# Side-chain swaps in a minibinder against a stress-response A/B barrel protein

The target is a stress-response A/B barrel domain-containing protein from Agaricomycetes.

Target sequence: MGIYHIVLIKFTAGTADEEIERWKEAALGLQEKIPVIKKVEVGKKIPHPFDQGWDNAVIFHFGGVDEMQSYFPHHEHIAYQKAFSSIIQDRLCFDFDVE

Starting binder sequence: SIREAIEAMRELIRALRAGSGSNAEYARMLRRVKRRLERALGNPRRRAERLYDALDTVIDLLSDGFRIFASDLYQQFYAIYYQLRKLDRAQ

Backbone model:
Amino acid sequence: MGIYHIVLIKFTAGTADEEIERWKEAALGLQEKIPVIKKVEVGKKIPHPFDQGWDNAVIFHFGGVDEMQSYFPHHEHIAYQKAFSSIIQDRLCFDFDVE
Amino acid sequence: SIREAIEAMRELIRALRAGSGSNAEYARMLRRVKRRLERALGNPRRRAERLYDALDTVIDLLSDGFRIFASDLYQQFYAIYYQLRKLDRAQ
Repeated sequence: MGIYHIVLIKFTAGTADEEIERWKEAALGLQEKIPVIKKVEVGKKIPHPFDQGWDNAVIFHFGGVDEMQSYFPHHEHIAYQKAFSSIIQDRLCFDFDVE
Repeated sequence: SIREAIEAMRELIRALRAGSGSNAEYARMLRRVKRRLERALGNPRRRAERLYDALDTVIDLLSDGFRIFASDLYQQFYAIYYQLRKLDRAQ
């Protein structure tokens, strides 16, 4: 029940593990800063030969489309994007509704 | 009218999808959306404060000069478009 906003991430080559951990902490912290987020999940990649080079994922859970659309322009979301823009080489966003 | 702001947003999303335009051009187009919304609402801050905050935030983002993925711009532009459509339906 709800919407999953799924983001796959490729990190910039040479990104330090400490900076990746700061990214994980910041992504999880959005849950407390942005009330419309029901849950943020970020984990550890399990290597797969067909993963096309994606390094990790973060999953945001929202109650519905209104909540998700209010998240994108939220100032805390944009601050998070700015803070980590240099370590993100590429992103793939996939949104789906679990009715 | 709000519909004029919605149409300006459609033009912006089309430009993004076509890969045409710079951040400066997108910012100019968003400022036009904001002006059309101001005309439509009369006293816009009271009726649509979050939407104006979103417009101002994205205009500032485009003006900052750091790299922005097209997928991020699409998410921002579509979120504004979505809110404009929602506001128009509430009229």

All structures and outcomes here come from computation, not from measurements of binding.

## D72W

In the starting design, our reference, Asp72 on binder helix 4 hydrogen-bonds to target Gln81 and forms a salt bridge with target Arg91. Should D72W be adopted, the target is predicted to be held more weakly. The tryptophan rests against Gln81 but replaces neither polar interaction, so this spot probably wants a carboxylate more than bulk.

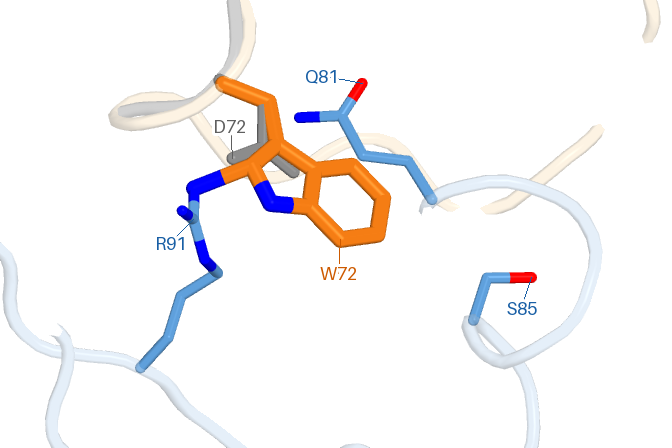
D72W beside target Gln81, Ser85 and Arg91, with the old side chain gray, the new one orange and the target's residues blue. Dashes in these pictures mark polar contacts in a single prediction; the text counts only contacts that most of the models share.

## D64P

Asp64, on binder helix 3, pairs with target Lys82. Following D64P, the target is expected to be bound about as well as by the reference. Proline makes no lasting contact and a few packing contacts elsewhere go, but binder Asp60 takes over the salt bridge, which may compensate. The reference stays.

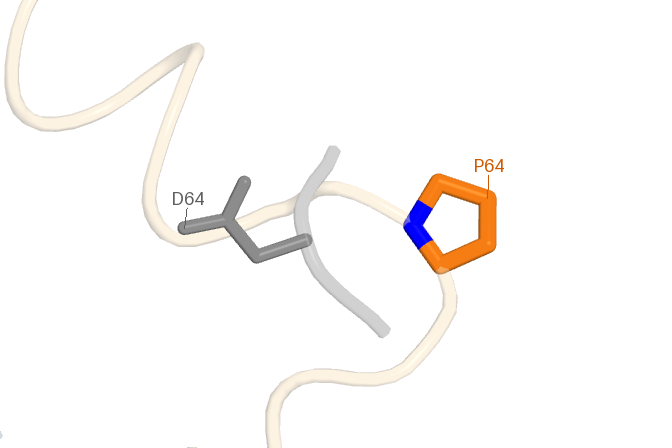
D64P, with the old binder laid onto the new pose and no target residue near enough to draw.

## D64H/Y82F

This candidate changes Asp64 again, along with Tyr82 on helix 4, which lies against target Val65, Asp66 and Gln69 and hydrogen-bonds to Asp66. Our model suggests that D64H/Y82F hinders recognition of the target. His64 has no steady partner, and binder Asp60 again picks up target Lys82. Phe82, lacking the hydroxyl, keeps only Gln69. A ring left without a polar anchor may be the cost, though the swaps are not separated.

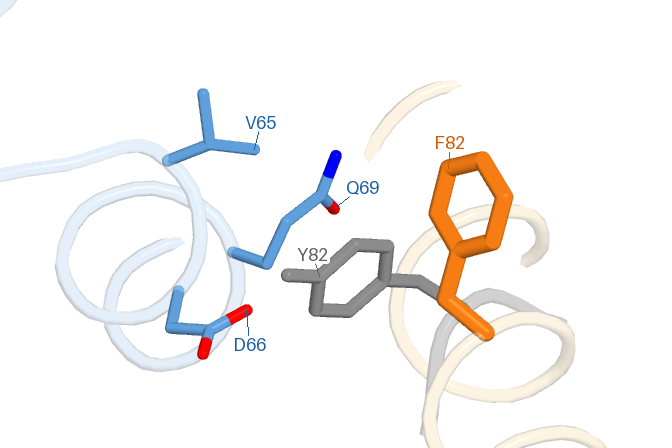
Y82F with target Val65, Asp66 and Gln69.

## F69E/Y82S

Phe69, in the loop between binder helices 3 and 4, lies across target Ile88, Gln89, Asp90 and Arg91. Here it changes together with Tyr82, the partner of target Asp66. Predicted binding, given F69E/Y82S, drops sharply. The model cannot place the binder reliably, so there are no new contacts to read. Trading an aromatic ring for an acid near target Asp90 is a plausible cause, but Ser82 may contribute.

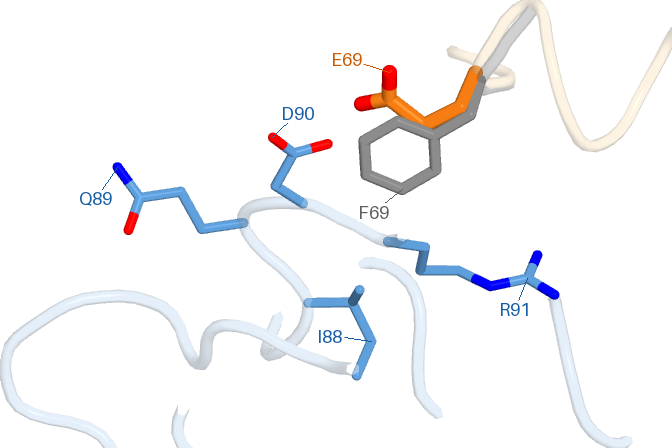
F69E laid onto the earlier design's pose, with target Ile88, Gln89, Asp90 and Arg91.

## F69K/Y82F

The same two aromatic residues change, with a positive charge now facing the target's Ile88–Arg91 stretch. Should F69K/Y82F be adopted, the target is expected to be held far more weakly. Again no trustworthy pose emerges. Phe82 was compatible with a defined complex earlier, so suspicion falls on position 69, where neither charge seems to substitute for the ring.

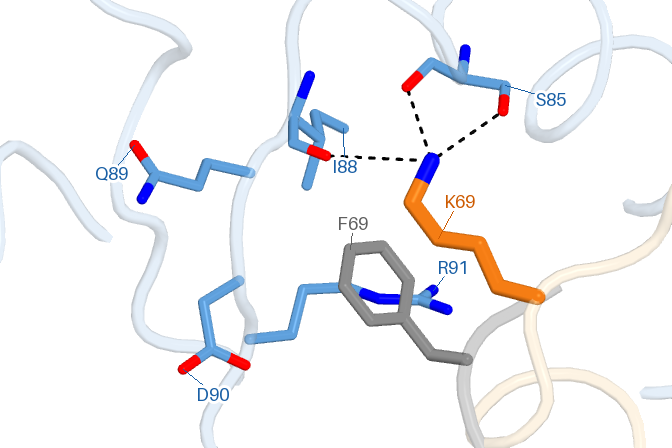
F69K with target Ser85, Ile88, Gln89, Asp90 and Arg91.

## Y78W

Tyr78, on binder helix 4, leans on target Gln69. Following Y78W, the model has the target bound less well than by the reference. The tryptophan only grazes Gln69, and binder Phe66 leaves target Ser85. The larger ring may fit awkwardly, since its extra surface buys no new contact.

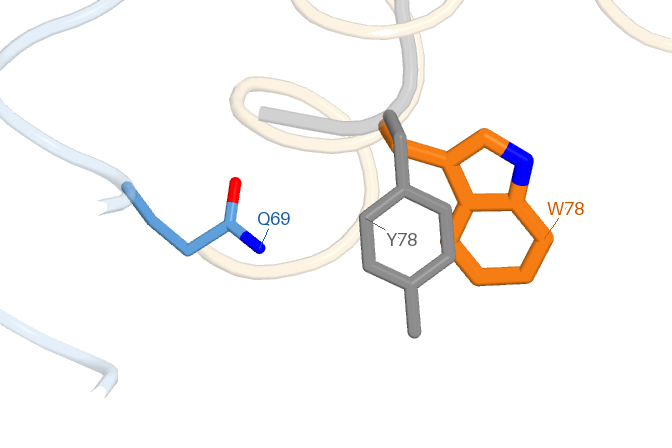
Y78W next to target Gln69.

## L61T

Leu61, on binder helix 3, sits against target Lys82. Our model suggests that L61T impairs recognition. Threonine touches target Ile78 instead, while binder Thr57 gains target His75 and binder Phe66 loses target Ser85. Leucine probably covers the aliphatic stem of Lys82 better than a short, polar side chain can, and it also suits a helix better.

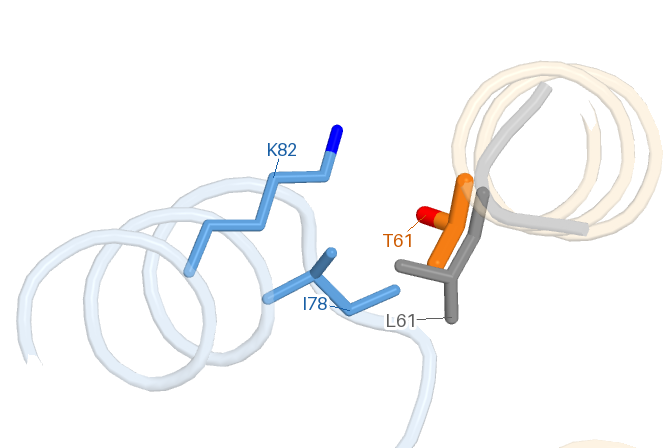
L61T with target Ile78 and Lys82.

## Y82N

Now binder Tyr82 changes alone, putting its contacts with target Val65, Asp66 and Gln69 at stake. With Y82N, computed binding rises, and this candidate becomes the reference.

Asn82 hydrogen-bonds to target Gln69. Elsewhere binder Thr57 reaches target His75, Val58 meets target Pro73, and Gln76 gains a hydrogen bond to target Gln81, while binder Phe66 and Tyr78 let go of Ser85 and Gln69, respectively. A compact amide seems to suit this polar patch and may let the helices settle differently.

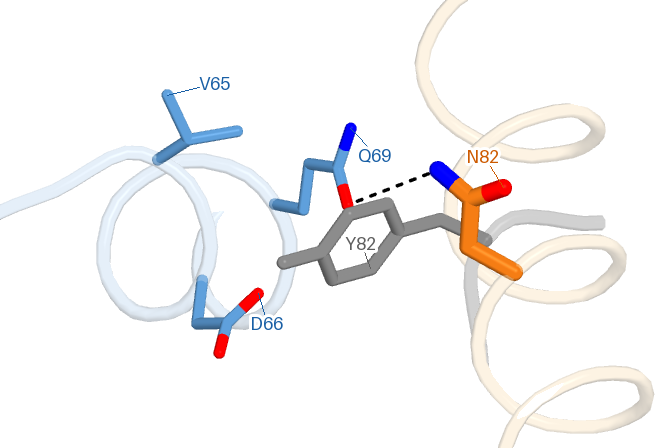
Y82N with target Val65, Asp66 and Gln69.

## A54G/T57A

On binder helix 3, Ala54 touches target Pro73, and Thr57 touches target His75 and Ile78. Should A54G/T57A be adopted, we predict a weaker hold on the target. Gly54 hardly reaches Pro73, and Ala57 retains only His75. Both swaps remove packing surface, and glycine may also loosen the helix, but this candidate cannot apportion the loss.

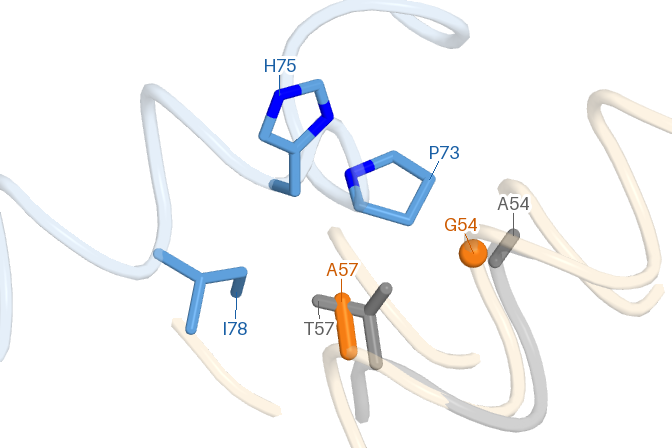
A54G/T57A with target Pro73, His75 and Ile78.

## R50E

Arg50, also on binder helix 3, has no persistent contact with the target. Following R50E, the target is predicted to be bound far less well than by the reference. Glu50 has no partner either, so the contacts do not explain the result. Charge reversal could affect longer-range electrostatics or the binder's own fold.

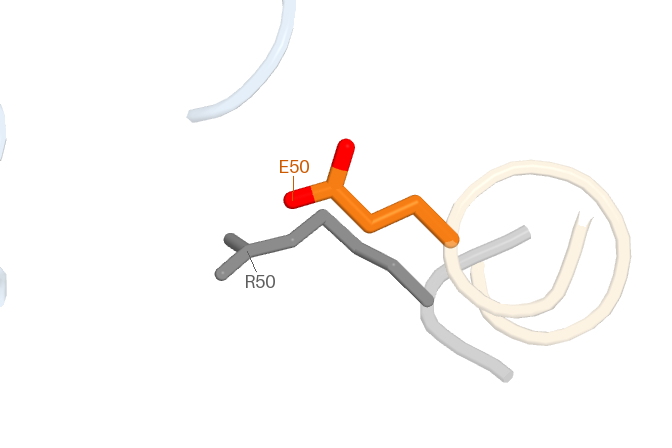
R50E, with no target residue close enough to be drawn.

## T57A/K86R

Binder Thr57, against target His75 and Ile78, changes together with Lys86 on helix 4, which forms a salt bridge with target Asp66. Our model suggests that T57A/K86R enhances recognition, and both swaps enter the reference.

Ala57 keeps His75, and Arg86 keeps the salt bridge. Alanine favors a helix and guanidinium pairs well with a carboxylate, so either could help. Since T57A is tolerated here, glycine looks the likelier problem in A54G/T57A.

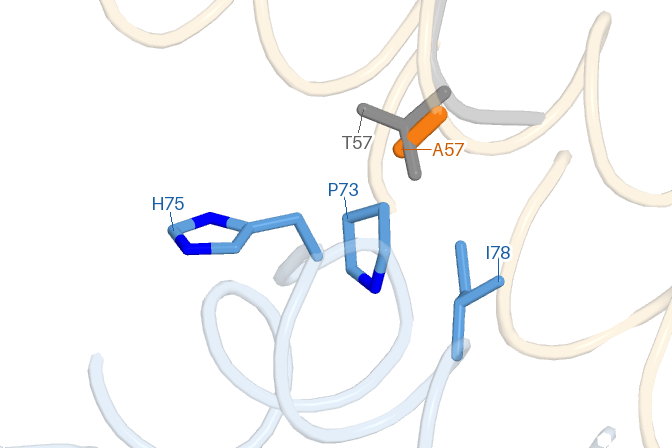
T57A with target Pro73, His75 and Ile78.

## Q75R/I80F

On binder helix 4, Gln75 rests on target Phe72, while Ile80 has no regular target contact. Modelled binding, given Q75R/I80F, falls steeply. Arg75 keeps Phe72 and adds target His5 and a salt bridge to target Asp95, while Phe80 reaches target Pro73. However, binder Ala57 loses target His75, and binder Asp64 no longer packs against target Lys82. Added bulk may displace helix 3, outweighing the new contacts.

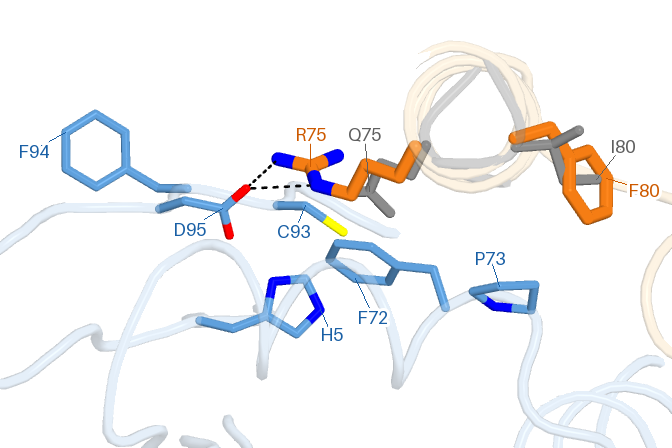
Q75R/I80F with target His5, Phe72, Pro73 and Asp95 among the residues drawn.

## Q76I

Binder Gln76, on helix 4, lies against target Phe72 and hydrogen-bonds to both its backbone and target Gln81. Should Q76I be adopted, the predicted hold on the target is much weaker. Isoleucine contacts target Phe72, Pro73 and Ile78 but can make neither hydrogen bond. Binder Ala57 gains Ile78, and binder Val58 loses Pro73. Hydrophobic packing apparently cannot repay leaving those polar groups without their partner.

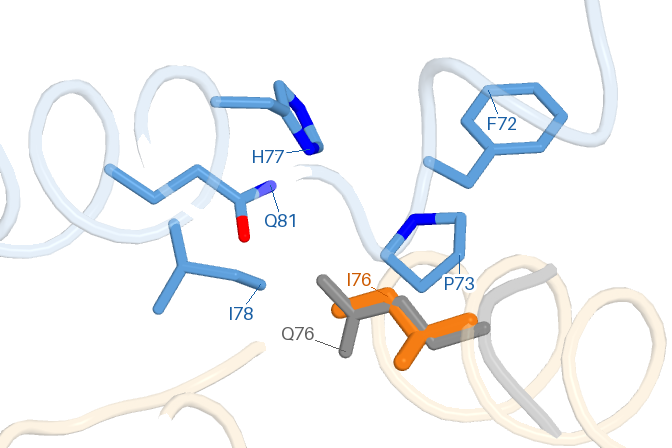
Q76I with target Phe72, Pro73, His77, Ile78 and Gln81.

## A79G/I80F

Ala79, on binder helix 4, fits against target Gln69 and Pro73, and its neighbor Ile80 has no steady target partner. Following A79G/I80F, the target is expected to be bound far less well than by the reference. Gly79 only brushes Gln69, Phe80 again meets Pro73, and binder Ser71 gains target Cys93. As in the other I80F candidate, binder Ala57 leaves target His75. That makes Phe80 a suspect, although losing the alanine methyl could also matter.

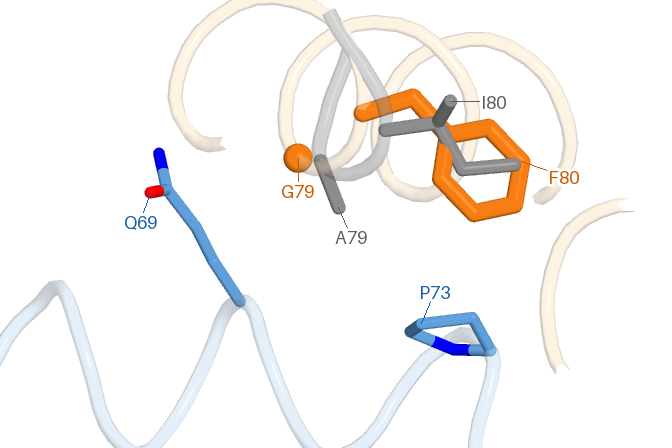
A79G/I80F with target Gln69 and Pro73.

## Q75N

This swap shortens binder Gln75, which contacts target Phe72, by one methylene. Our model suggests that Q75N leaves recognition essentially unchanged. Asparagine still touches Phe72, so either amide length seems adequate. The reference keeps glutamine.

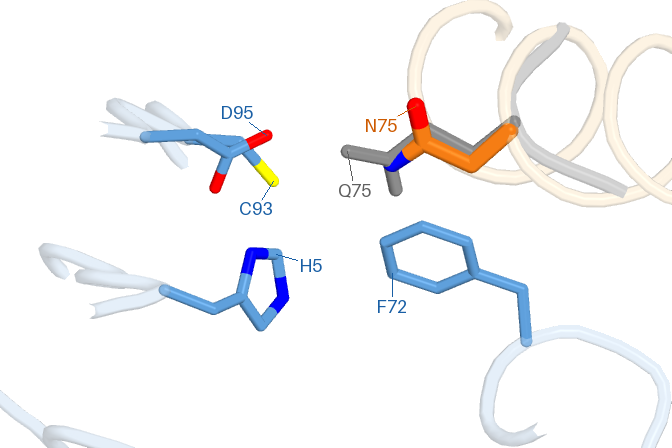
Q75N with target His5, Phe72, Cys93 and Asp95.

## F69N

Binder Phe69, spanning target Ile88 through Arg91, now changes on its own. Given F69N, computed binding drops heavily. Asparagine retains only a faint contact with Arg91. Because a neutral replacement also fares badly, the common problem at this position is probably loss of the ring's broad packing surface.

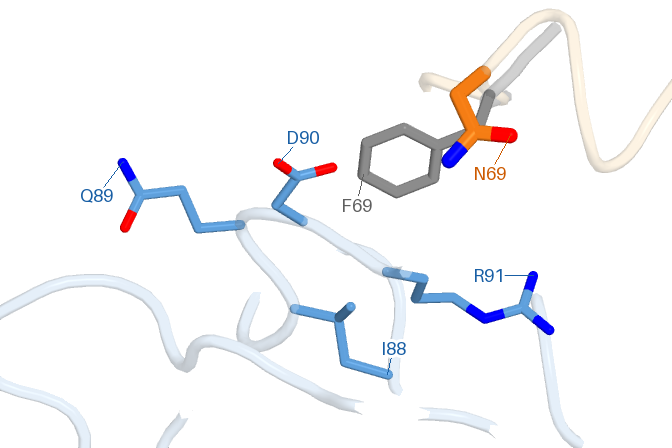
F69N with target Ile88, Gln89, Asp90 and Arg91.

## Q76I/R86K

This candidate replaces binder Gln76, hydrogen-bonded to target Phe72 and Gln81, and returns Arg86, paired with target Asp66, to lysine. Should Q76I/R86K be adopted, the target is predicted to be held more weakly. Ile76 again trades hydrogen bonds for packing on target Phe72, Pro73 and Ile78, while Lys86 preserves the salt bridge. The lost hydrogen bonds are the likely cause. The decline is milder than with Q76I alone, which gives no support for crediting arginine with the earlier gain.

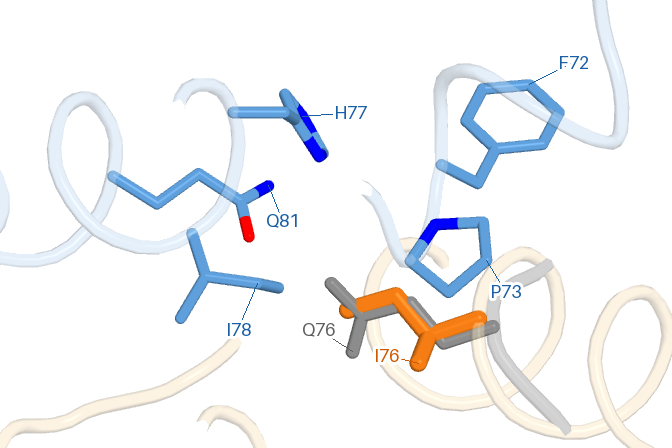
Q76I with target Phe72, Pro73, His77, Ile78 and Gln81.

## What the target wants

The best design carries T57A/Y82N/K86R. It is predicted to bind better than the start, with a confidently modelled interface.

Final binder sequence: SIREAIEAMRELIRALRAGSGSNAEYARMLRRVKRRLERALGNPRRRAERLYDALDAVIDLLSDGFRIFASDLYQQFYAIYNQLRRLDRAQ

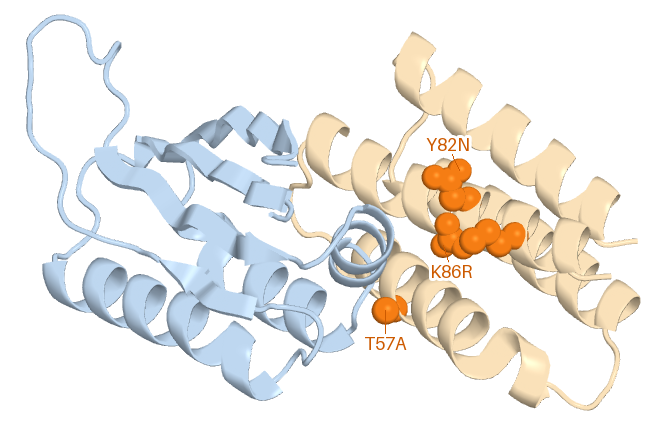
The final complex, with the target pale blue, the binder pale orange and the side chains that differ from the start as orange spheres.

The predictions favor a broad aromatic side chain at binder position 69, covering target Ile88 through Arg91. Along helix 4 they favor matched polar partners: an acid at 72 for target Arg91, glutamine at 76 for the target's Phe72 backbone and Gln81, a small amide at 82 for target Gln69, and a basic residue at 86 for target Asp66. Either amide serves at 75.

On helix 3, they favor leucine at 61 against target Lys82 and accept alanine at 57. Asp64 appears replaceable when binder Asp60 can take over its salt bridge. Arg50 is worth keeping despite having no steady target contact.

The predictions disfavor charged or small polar residues at 69, tryptophan at 72 or 78, and isoleucine at 76. Glycine at 54 or 79, near target Pro73, and phenylalanine at 80 also look unfavorable, though each appears only in paired swaps. Extra contacts alone are a poor guide here, especially when they cost existing hydrogen bonds.